Mutating a helical minibinder against an RHS repeat protein

The starting design was a 70-residue minibinder that laid its first and third helices across the strands and loops of an RHS repeat protein from Enterobacteriaceae.

Target sequence: DLTGKLTQSEDEGLITLWHYDASDRITHRTVNGDPAEQWQYDEHGWLTTLSHTSEGHRVSVHYGYDDKGRLTGERQTVENPETGNCCG

Starting design: QISLHEASAMVAQMQSISSKEDYDREFDSAMRLIREFKRRMKEEGDKENAEMAQTFMMMLKMKRKRLENQ

The two are predicted to dock like this:
Amino acid sequence: DLTGKLTQSEDEGLITLWHYDASDRITHRTVNGDPAEQWQYDEHGWLTTLSHTSEGHRVSVHYGYDDKGRLTGERQTVENPETGNCCG
Amino acid sequence: QISLHEASAMVAQMQSISSKEDYDREFDSAMRLIREFKRRMKEEGDKENAEMAQTFMMMLKMKRKRLENQ
Repeated sequence: DLTGKLTQSEDEGLITLWHYDASDRITHRTVNGDPAEQWQYDEHGWLTTLSHTSEGHRVSVHYGYDDKGRLTGERQTVENPETGNCCG
Repeated sequence: QISLHEASAMVAQMQSISSKEDYDREFDSAMRLIREFKRRMKEEGDKENAEMAQTFMMMLKMKRKRLENQ
């Protein structure tokens, strides 16, 4: 893409689509229609949640900010530890 | 070099910067670090993280454009 704004790409038969809101902020990316990442923003436009898959696990990162917009912390949650591929 | 956690935190911090001057000051460093992370992920065969890093770089460029249009 010549503009730096990605909308679609293809690599080894996988089609990636980038989705945007009305303010041109990324809201999610899909691969062959399956959700890959999702982004959530607050009313300031500050990123509050990034959800993605890491090593076969769904992971969500939650961001906290002070009144000046300075990142004060992040908390990661990992979904679905029910079945590990290690030892079981 | 940075981890995925550090890359995503950097993007989050950059998304909250409201001053174009402050943003431009940090932009090149952020882009460089994320680009190296993407390269490492491609070398490791981690296509998911490589695509996520590409998306991070685009987010930084688009944020810069939004600040220019204020």

On helix 1, the binder's His5, Ser8, Ala12, Gln13 and Ser16 met a target surface that included Trp46, Tyr63, Leu71 and Glu74. On helix 3, its Met52, Thr55, Phe56, Met58, Met59 and Met62 covered a patch containing the target's Trp18, Tyr20, Ile26, Trp39 and Leu50, with Lys47 and Arg66 making polar contacts at either end.

All structures and effects on binding here were computed from a model's assessment of the interface, and none was measured. Each candidate was built on the working design, the best so far, and compared with it. Mutations always refer to the binder, and the residues they touch are the target's.

1. Glu48Phe and Arg66Met replaced a glutamate that grazed the target's Arg29, Glu37 and Thr53 and an arginine hydrogen-bonded to the Asp24 backbone. The pair was predicted to be very harmful. The binder could not be placed with confidence, so there were no new contacts to read, though methionine's side chain could not have supplied that hydrogen bond.

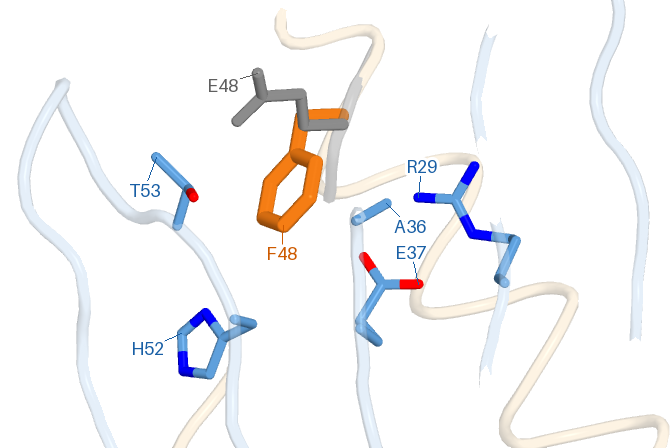
Glu48Phe laid onto the earlier pose near Arg29, Glu37 and Thr53, with the old side chain gray, the new one orange and target residues blue. Dashes in these pictures mark polar contacts in a single prediction; only those that persist from model to model count as bonds in the text.

2. Ser8Glu, Lys47Ile and Glu48Asp changed a serine hydrogen-bonded to the target's Tyr63, a lysine salt-bridged to Glu12, and the peripheral glutamate. Together they were predicted to be harmless but no improvement, and were not kept. Glu8 lay against Leu50 and hydrogen-bonded to His52, while Ile47 and Asp48 found no lasting partners. The gains at position 8 may have offset the lost bonds.

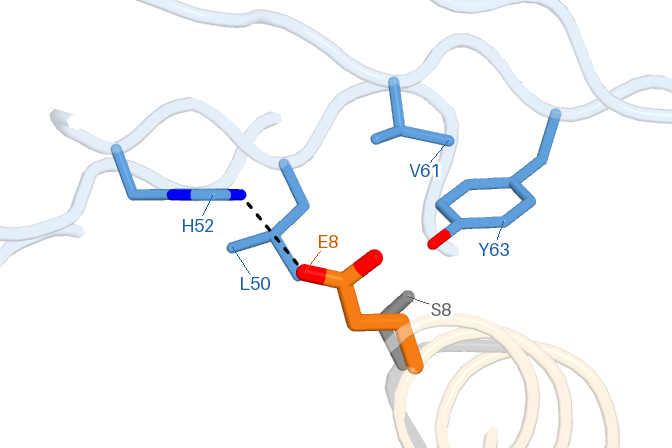
Ser8Glu beside the target's Leu50, His52 and Tyr63.

3. Ser16Asn came with Gln54Ala. The serine had nestled against the target's Trp46, Tyr65 and Gly69, hydrogen-bonding to the Gly69 backbone, while the glutamine only brushed Leu6. Predicted affinity was lower. Ala54 made no stable contact. Asn16 kept the hydrogen bond but left Tyr65, and the binder's Ala12 and Gln13 each lost a hydrogen bond, suggesting that asparagine was too large for this niche.

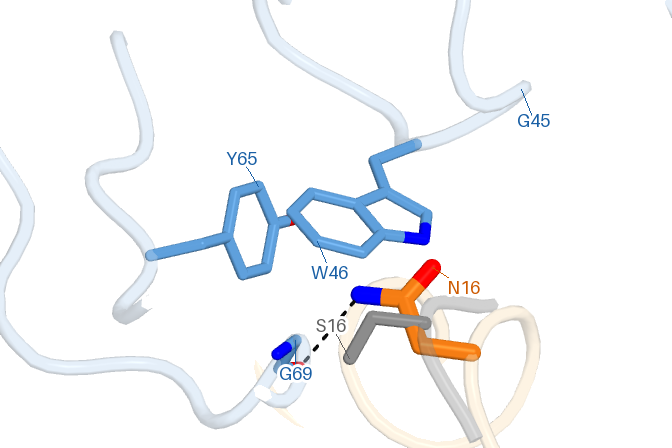
Ser16Asn among the target's Trp46, Tyr65 and Gly69.

4. Gln13Val, Met58Leu and Met59Tyr altered three well-engaged residues. Gln13 had bonded to the backbone of the target's Gly69 and Leu71, Met58 had rested on Lys5, Leu6, Trp18 and Tyr20, and Met59 on Ile26 and Trp39. This candidate came out far behind in the prediction, with no reliable pose. Branched or aromatic side chains may fit less readily than flexible methionines, but the three effects could not be separated.

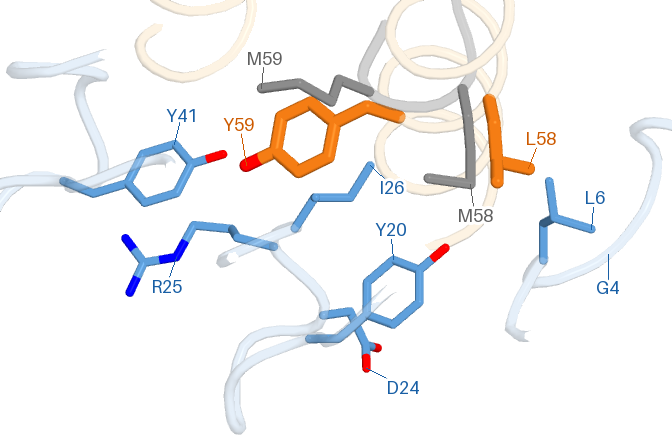
Met58Leu and Met59Tyr near the target's Leu6, Tyr20, Ile26 and Tyr41.

5. Leu4Ser and Glu51Gln changed residues that skimmed the target, the first at His52 and the second at Trp18 and Arg29, while Met59Phe changed the methionine on Ile26 and Trp39. The set was predicted to diminish binding sharply. Ser4 lost contact, Gln51 stayed marginal, and Phe59 lay on Trp39 and Tyr41 instead of Ile26. With tyrosine also faring poorly, position 59 seemed ill suited to a rigid ring.

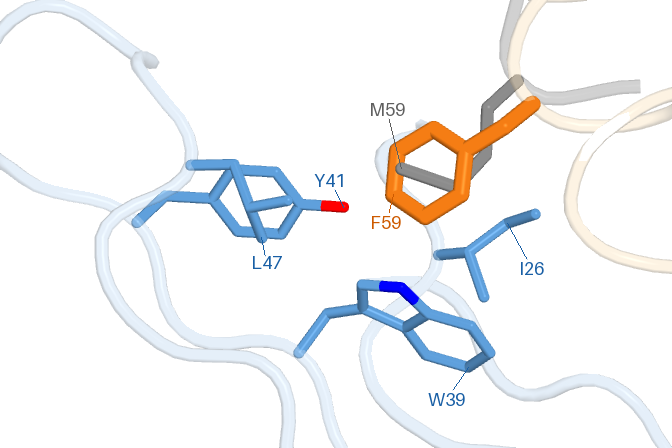
Ser4 aside, Met59Phe is shown with the target's Ile26, Trp39 and Tyr41.

6. Glu48Tyr and Arg66Leu revisited the glutamate near the target's Glu37 and the arginine bonded to Asp24. They were predicted to impair binding. Tyr48 gained a hydrogen bond to Glu37, but Leu66 had no steady partner and the binder's Met52 came off the target's His52. One new bond at the rim apparently did not cover those losses.

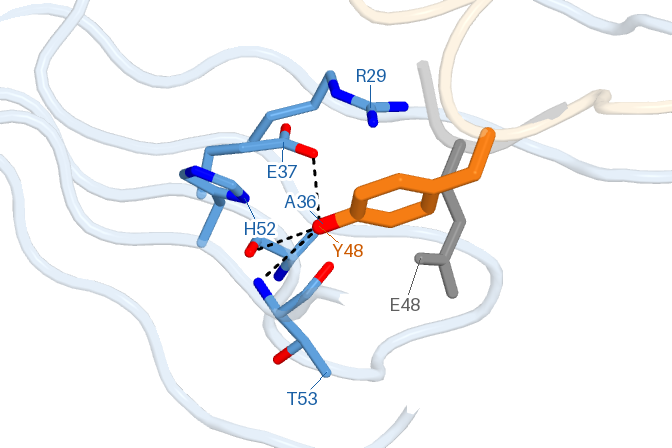
Glu48Tyr near the target's Arg29, Glu37 and His52.

7. Glu48Arg, Gln54Asn and Arg66Asn replaced two lightly touching residues and, again, the partner of the target's Asp24. The candidate fell behind in the prediction. Arg48 only grazed Ser54 and Asn54 made no lasting contact, but Asn66 kept the backbone bond, so that bond alone was evidently not enough. The binder's Thr55 lost its hydrogen bond to Trp18 and helix 1 shed some packing, which may have mattered more.

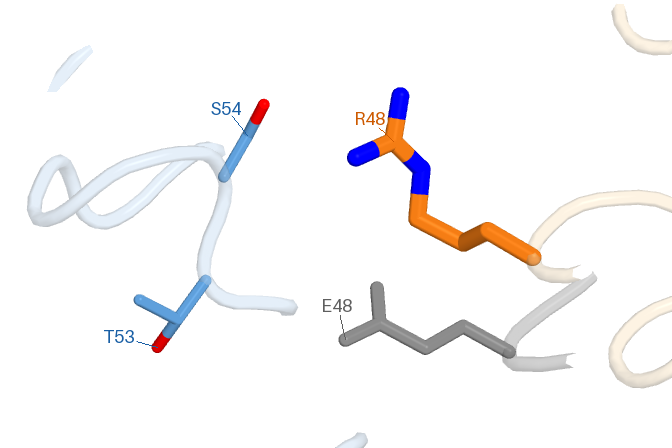
Glu48Arg beside the target's Thr53 and Ser54.

8. Ser8Phe, Glu51Asp and Phe56Tyr changed the serine bonded to the target's Tyr63, the glutamate skirting Trp18 and Arg29, and a phenylalanine resting on Leu50. The combination was predicted to be harmful. Phe8 now lay on Leu50, Tyr56 was barely engaged, Asp51 lost contact, and the binder's His5 let go of Glu74. Two rings may have crowded the space around Leu50.

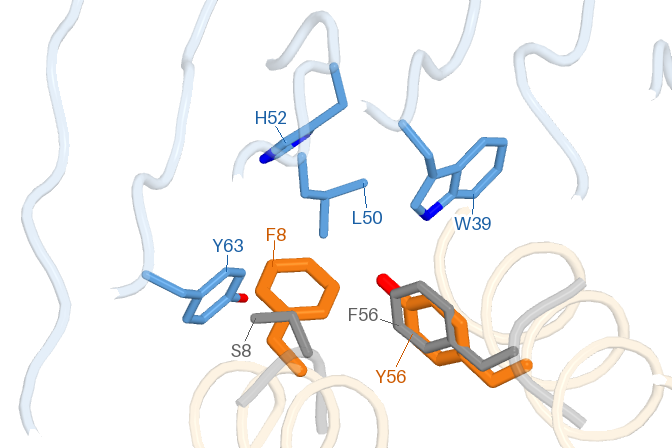
Ser8Phe and Phe56Tyr around the target's Trp39, Leu50 and Tyr63.

9. Ala9Arg, Glu48Pro and Glu51Leu all fell at lightly engaged positions, the alanine sitting just within reach of the target's Tyr63, Leu71 and Glu74. Predicted affinity was about the same, and the working design stood. Arg9 packed against Leu71 and Glu74, Leu51 against Arg29, and Pro48 stayed marginal. The binder's Gln13 lost both hydrogen bonds and Met58 left Trp18, plausibly cancelling the gains.

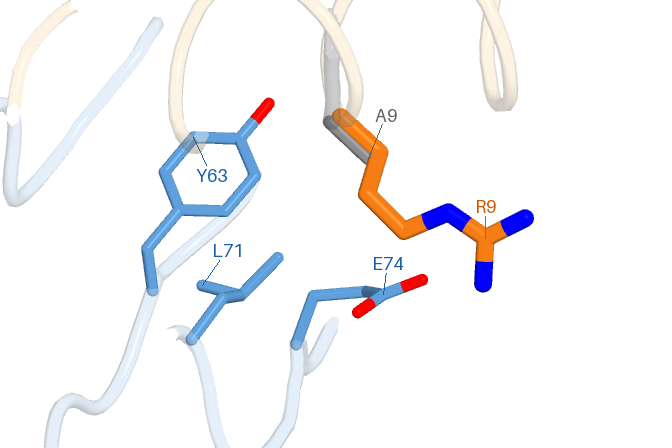
Ala9Arg with the target's Tyr63, Leu71 and Glu74.

10. Glu51Ser, Met52Ser and Arg66Gln shortened the glutamate near the target's Arg29, the methionine lying on Glu37 and His52, and the arginine bonded to Asp24. Predicted affinity was much lower. Ser51 and Ser52 hydrogen-bonded to Arg29 and Glu37 respectively, but Gln66 hardly reached Asp24, and the binder's Met58 and Met62 lost some packing. Small polar contacts were probably a poor exchange for buried nonpolar surface.

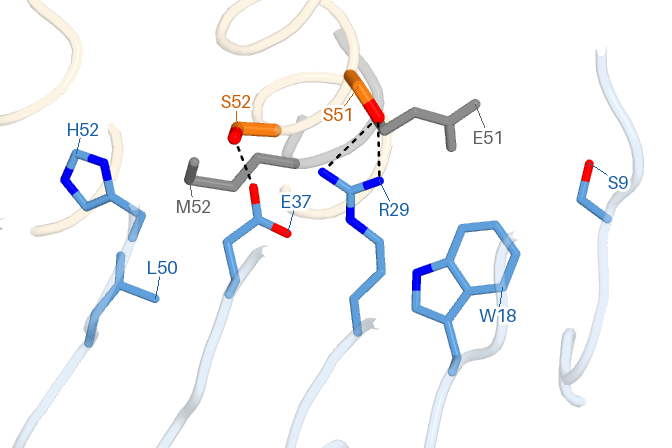
Glu51Ser and Met52Ser near the target's Arg29, Glu37 and His52.

11. Ser8Ile, Ala9Arg and Met62Gly replaced the serine bonded to the target's Tyr63, the small alanine beside it, and a methionine lying on Lys5, Tyr20 and Asp24. The set was predicted to boost binding, and became the working design. Ile8 packed between Leu50 and Tyr63. Arg9 lay along Leu71, formed a salt bridge with Glu74 and made a backbone hydrogen bond with Tyr63. These gains seemingly outweighed the loss of all contact at position 62 and of hydrogen bonds from the binder's Ala12 and Gln13. Arg9 had appeared earlier without a net benefit, so it could not take sole credit.

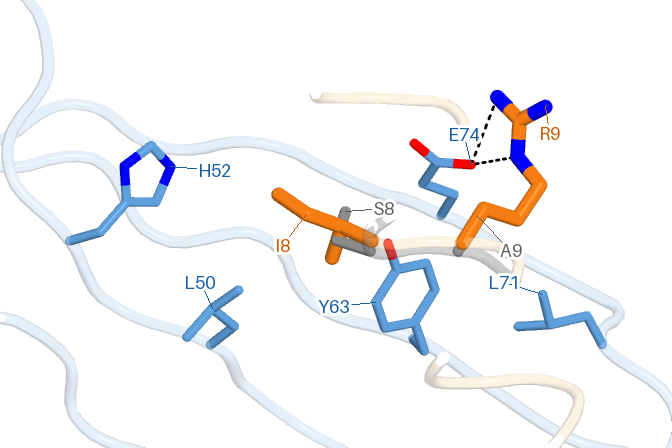
Ser8Ile and Ala9Arg against the target's Leu50, Tyr63, Leu71 and Glu74.

12. Ser16Ala and Phe56Met changed the serine bonded to the target's Gly69 and the phenylalanine on Leu50. The pair came out ahead in the prediction and was carried forward. Ala16 still fitted against Trp46, Tyr65 and Gly69 without a hydrogen bond, suggesting that small size mattered more than polarity. Met56 settled on Trp39, perhaps fitting more easily than a ring beside the binder's new Ile8. Meanwhile Arg9 lost its bond to Tyr63, and Arg66 came near the target's like-charged Arg25.

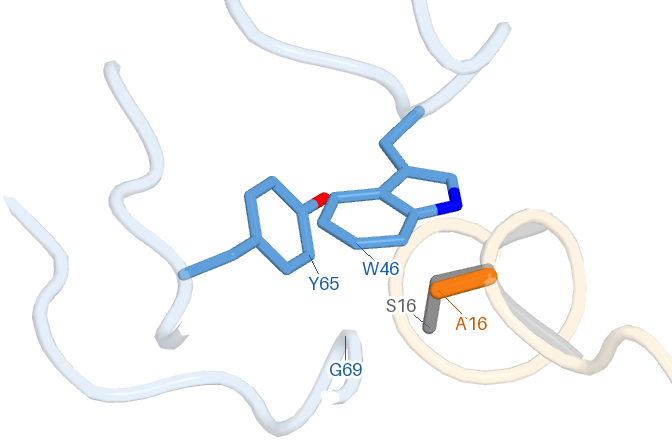
Ser16Ala among the target's Trp46, Tyr65 and Gly69.

13. Arg9Phe and Ala12Gln replaced the arginine engaging the target's Leu71 and Glu74 and an alanine tucked against Leu47 and Tyr63. They were predicted to impair binding severely, and no trustworthy pose emerged. Phenylalanine cannot form a salt bridge, and glutamine may not have fitted where a methyl group had.

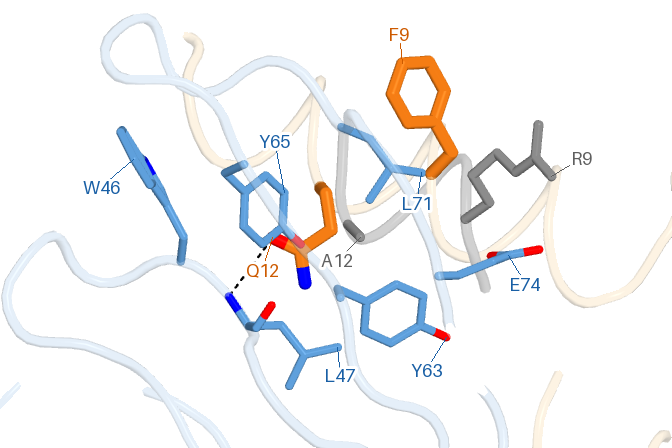
Arg9Phe and Ala12Gln near the target's Leu47, Tyr63, Leu71 and Glu74.

14. Arg9Asn, Gln13Ser and Met58Asp shortened the two residues covering the target's Leu71 and a methionine that by now lay on Leu6, Trp18 and Ile26. The prediction put this candidate far behind, again with its placement uncertain. Removing the salt bridge and setting a carboxylate against a hydrophobic patch were both plausible causes.

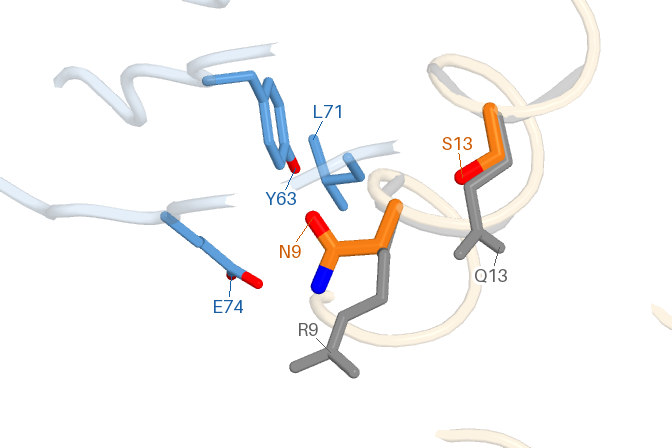
Arg9Asn and Gln13Ser laid onto the earlier pose beside the target's Tyr63, Leu71 and Glu74.

15. Lys47Arg, Glu51Gly and Met52Ile changed the lysine paired with the target's Glu12, the glutamate brushing Thr16, Trp18 and Arg29, and the methionine on Glu37 and His52. The trio was predicted to improve binding, and all three were kept. Arg47 retained the salt bridge and added packing on Leu14, while Ile52 added Trp39 to the methionine's contacts. Gly51 hardly touched the target, but may have let helix 3 settle closer. The binder's Gln54 now met Trp18, Thr55 bonded to Glu37, and Met59 exchanged Ile26 for Tyr41.

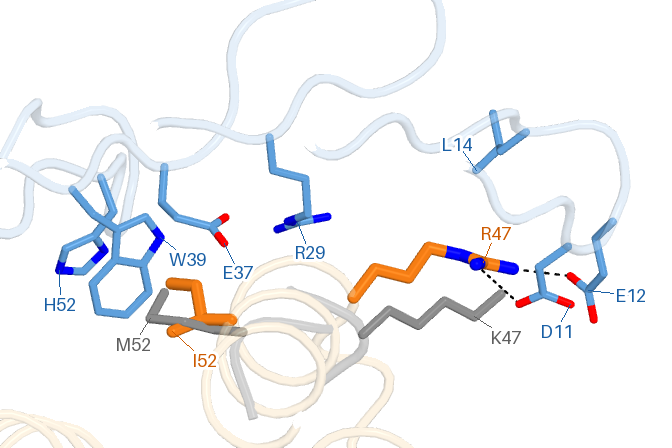
Lys47Arg and Met52Ile with the target's Glu12, Leu14, Glu37, Trp39 and His52.

16. Ile8Trp, Thr55Glu and Met58Ile replaced the isoleucine on the target's Leu50 and Tyr63, a threonine bonded to Trp18 and Glu37, and the methionine on Leu6, Trp18 and Ile26. Predicted affinity was far lower, and the binder shifted on the target. Trp8 now lay on Arg29, Glu37 and Trp39, Glu55 touched Leu6 and Trp18 and bonded to Ser9, and Ile58 was barely engaged. Helix 1 lost contacts with Leu71 and Glu74. The larger side chains probably could not be housed in the earlier pose.

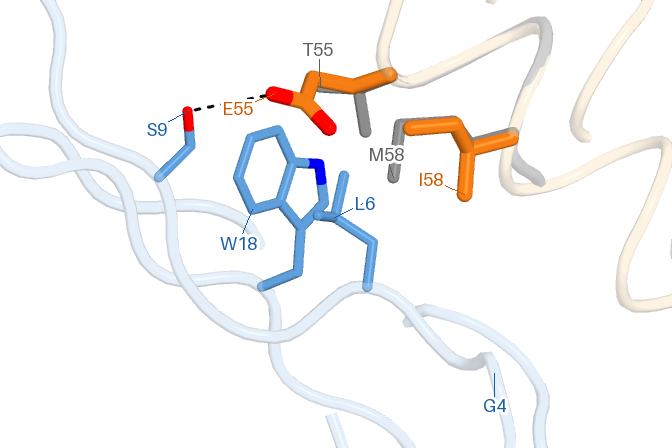
Thr55Glu and Met58Ile near the target's Leu6, Ser9 and Trp18, with the old binder laid onto the new pose.

17. Arg9Phe, Gly51Lys and Gln54Asn changed the partner of the target's Glu74, the glycine near Arg29 and Glu37, and the glutamine on Trp18. They were predicted to be strongly harmful, leaving no dependable pose. Every candidate that removed Arg9 had now ended this way, although never with that mutation alone. A lysine close to Arg29 may have added repulsion.

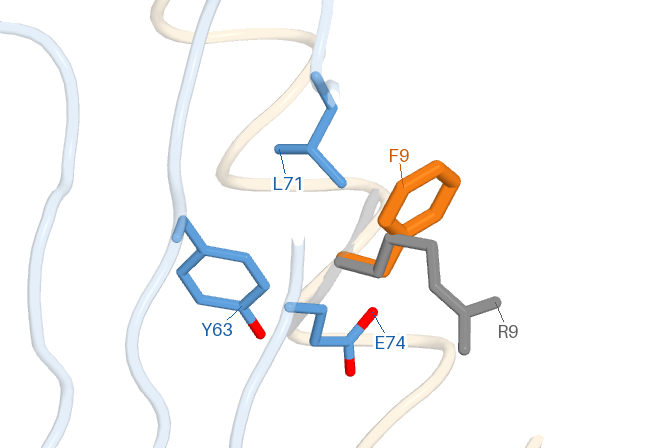
Arg9Phe laid onto the earlier pose beside the target's Tyr63, Leu71 and Glu74.

The best design was candidate 15, carrying Ser8Ile, Ala9Arg, Ser16Ala, Lys47Arg, Glu51Gly, Met52Ile, Phe56Met and Met62Gly. It came out far ahead of the starting design in the prediction, with a confidently modelled interface.

Final design: QISLHEAIRMVAQMQAISSKEDYDREFDSAMRLIREFKRRMKEEGDRENAGIAQTMMMMLKGKRKRLENQ

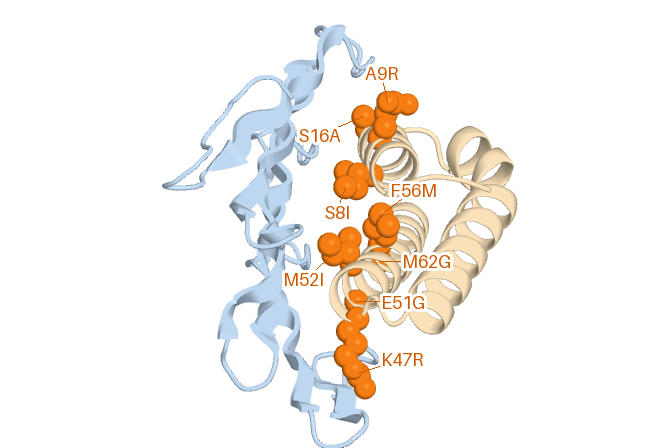
The final complex, with the target pale blue, the binder pale orange and side chains that differ from the start as orange spheres.

Since mutations always came in groups, the preferences at single positions remain inferences. On helix 1, the predictions favored a medium-sized aliphatic residue at position 8 against the target's Leu50 and Tyr63, His5 and Arg9 engaging Glu74, Gln13 covering Leu71, and alanines at 12 and 16 where space appeared tight. Along helix 3, they favored arginine at 47 for the target's Glu12 and Leu14, glycine at 51, isoleucine at 52 and methionines at 56 and 59 around Trp39, and Gln54, Thr55 and Met58 over Trp18. Arg66 was best left beside the Asp24 backbone, whereas the side chain at 62 could be spared.

The predictions generally went against aromatic rings at 8, 9, 48, 56 and 59, larger residues at 12 and 16, acids at 55 and 58, and branched substitutes for Met58. Overall, they favored close-fitting nonpolar packing flanked by salt bridges to the target's Glu12 and Glu74, even at the cost of several hydrogen bonds.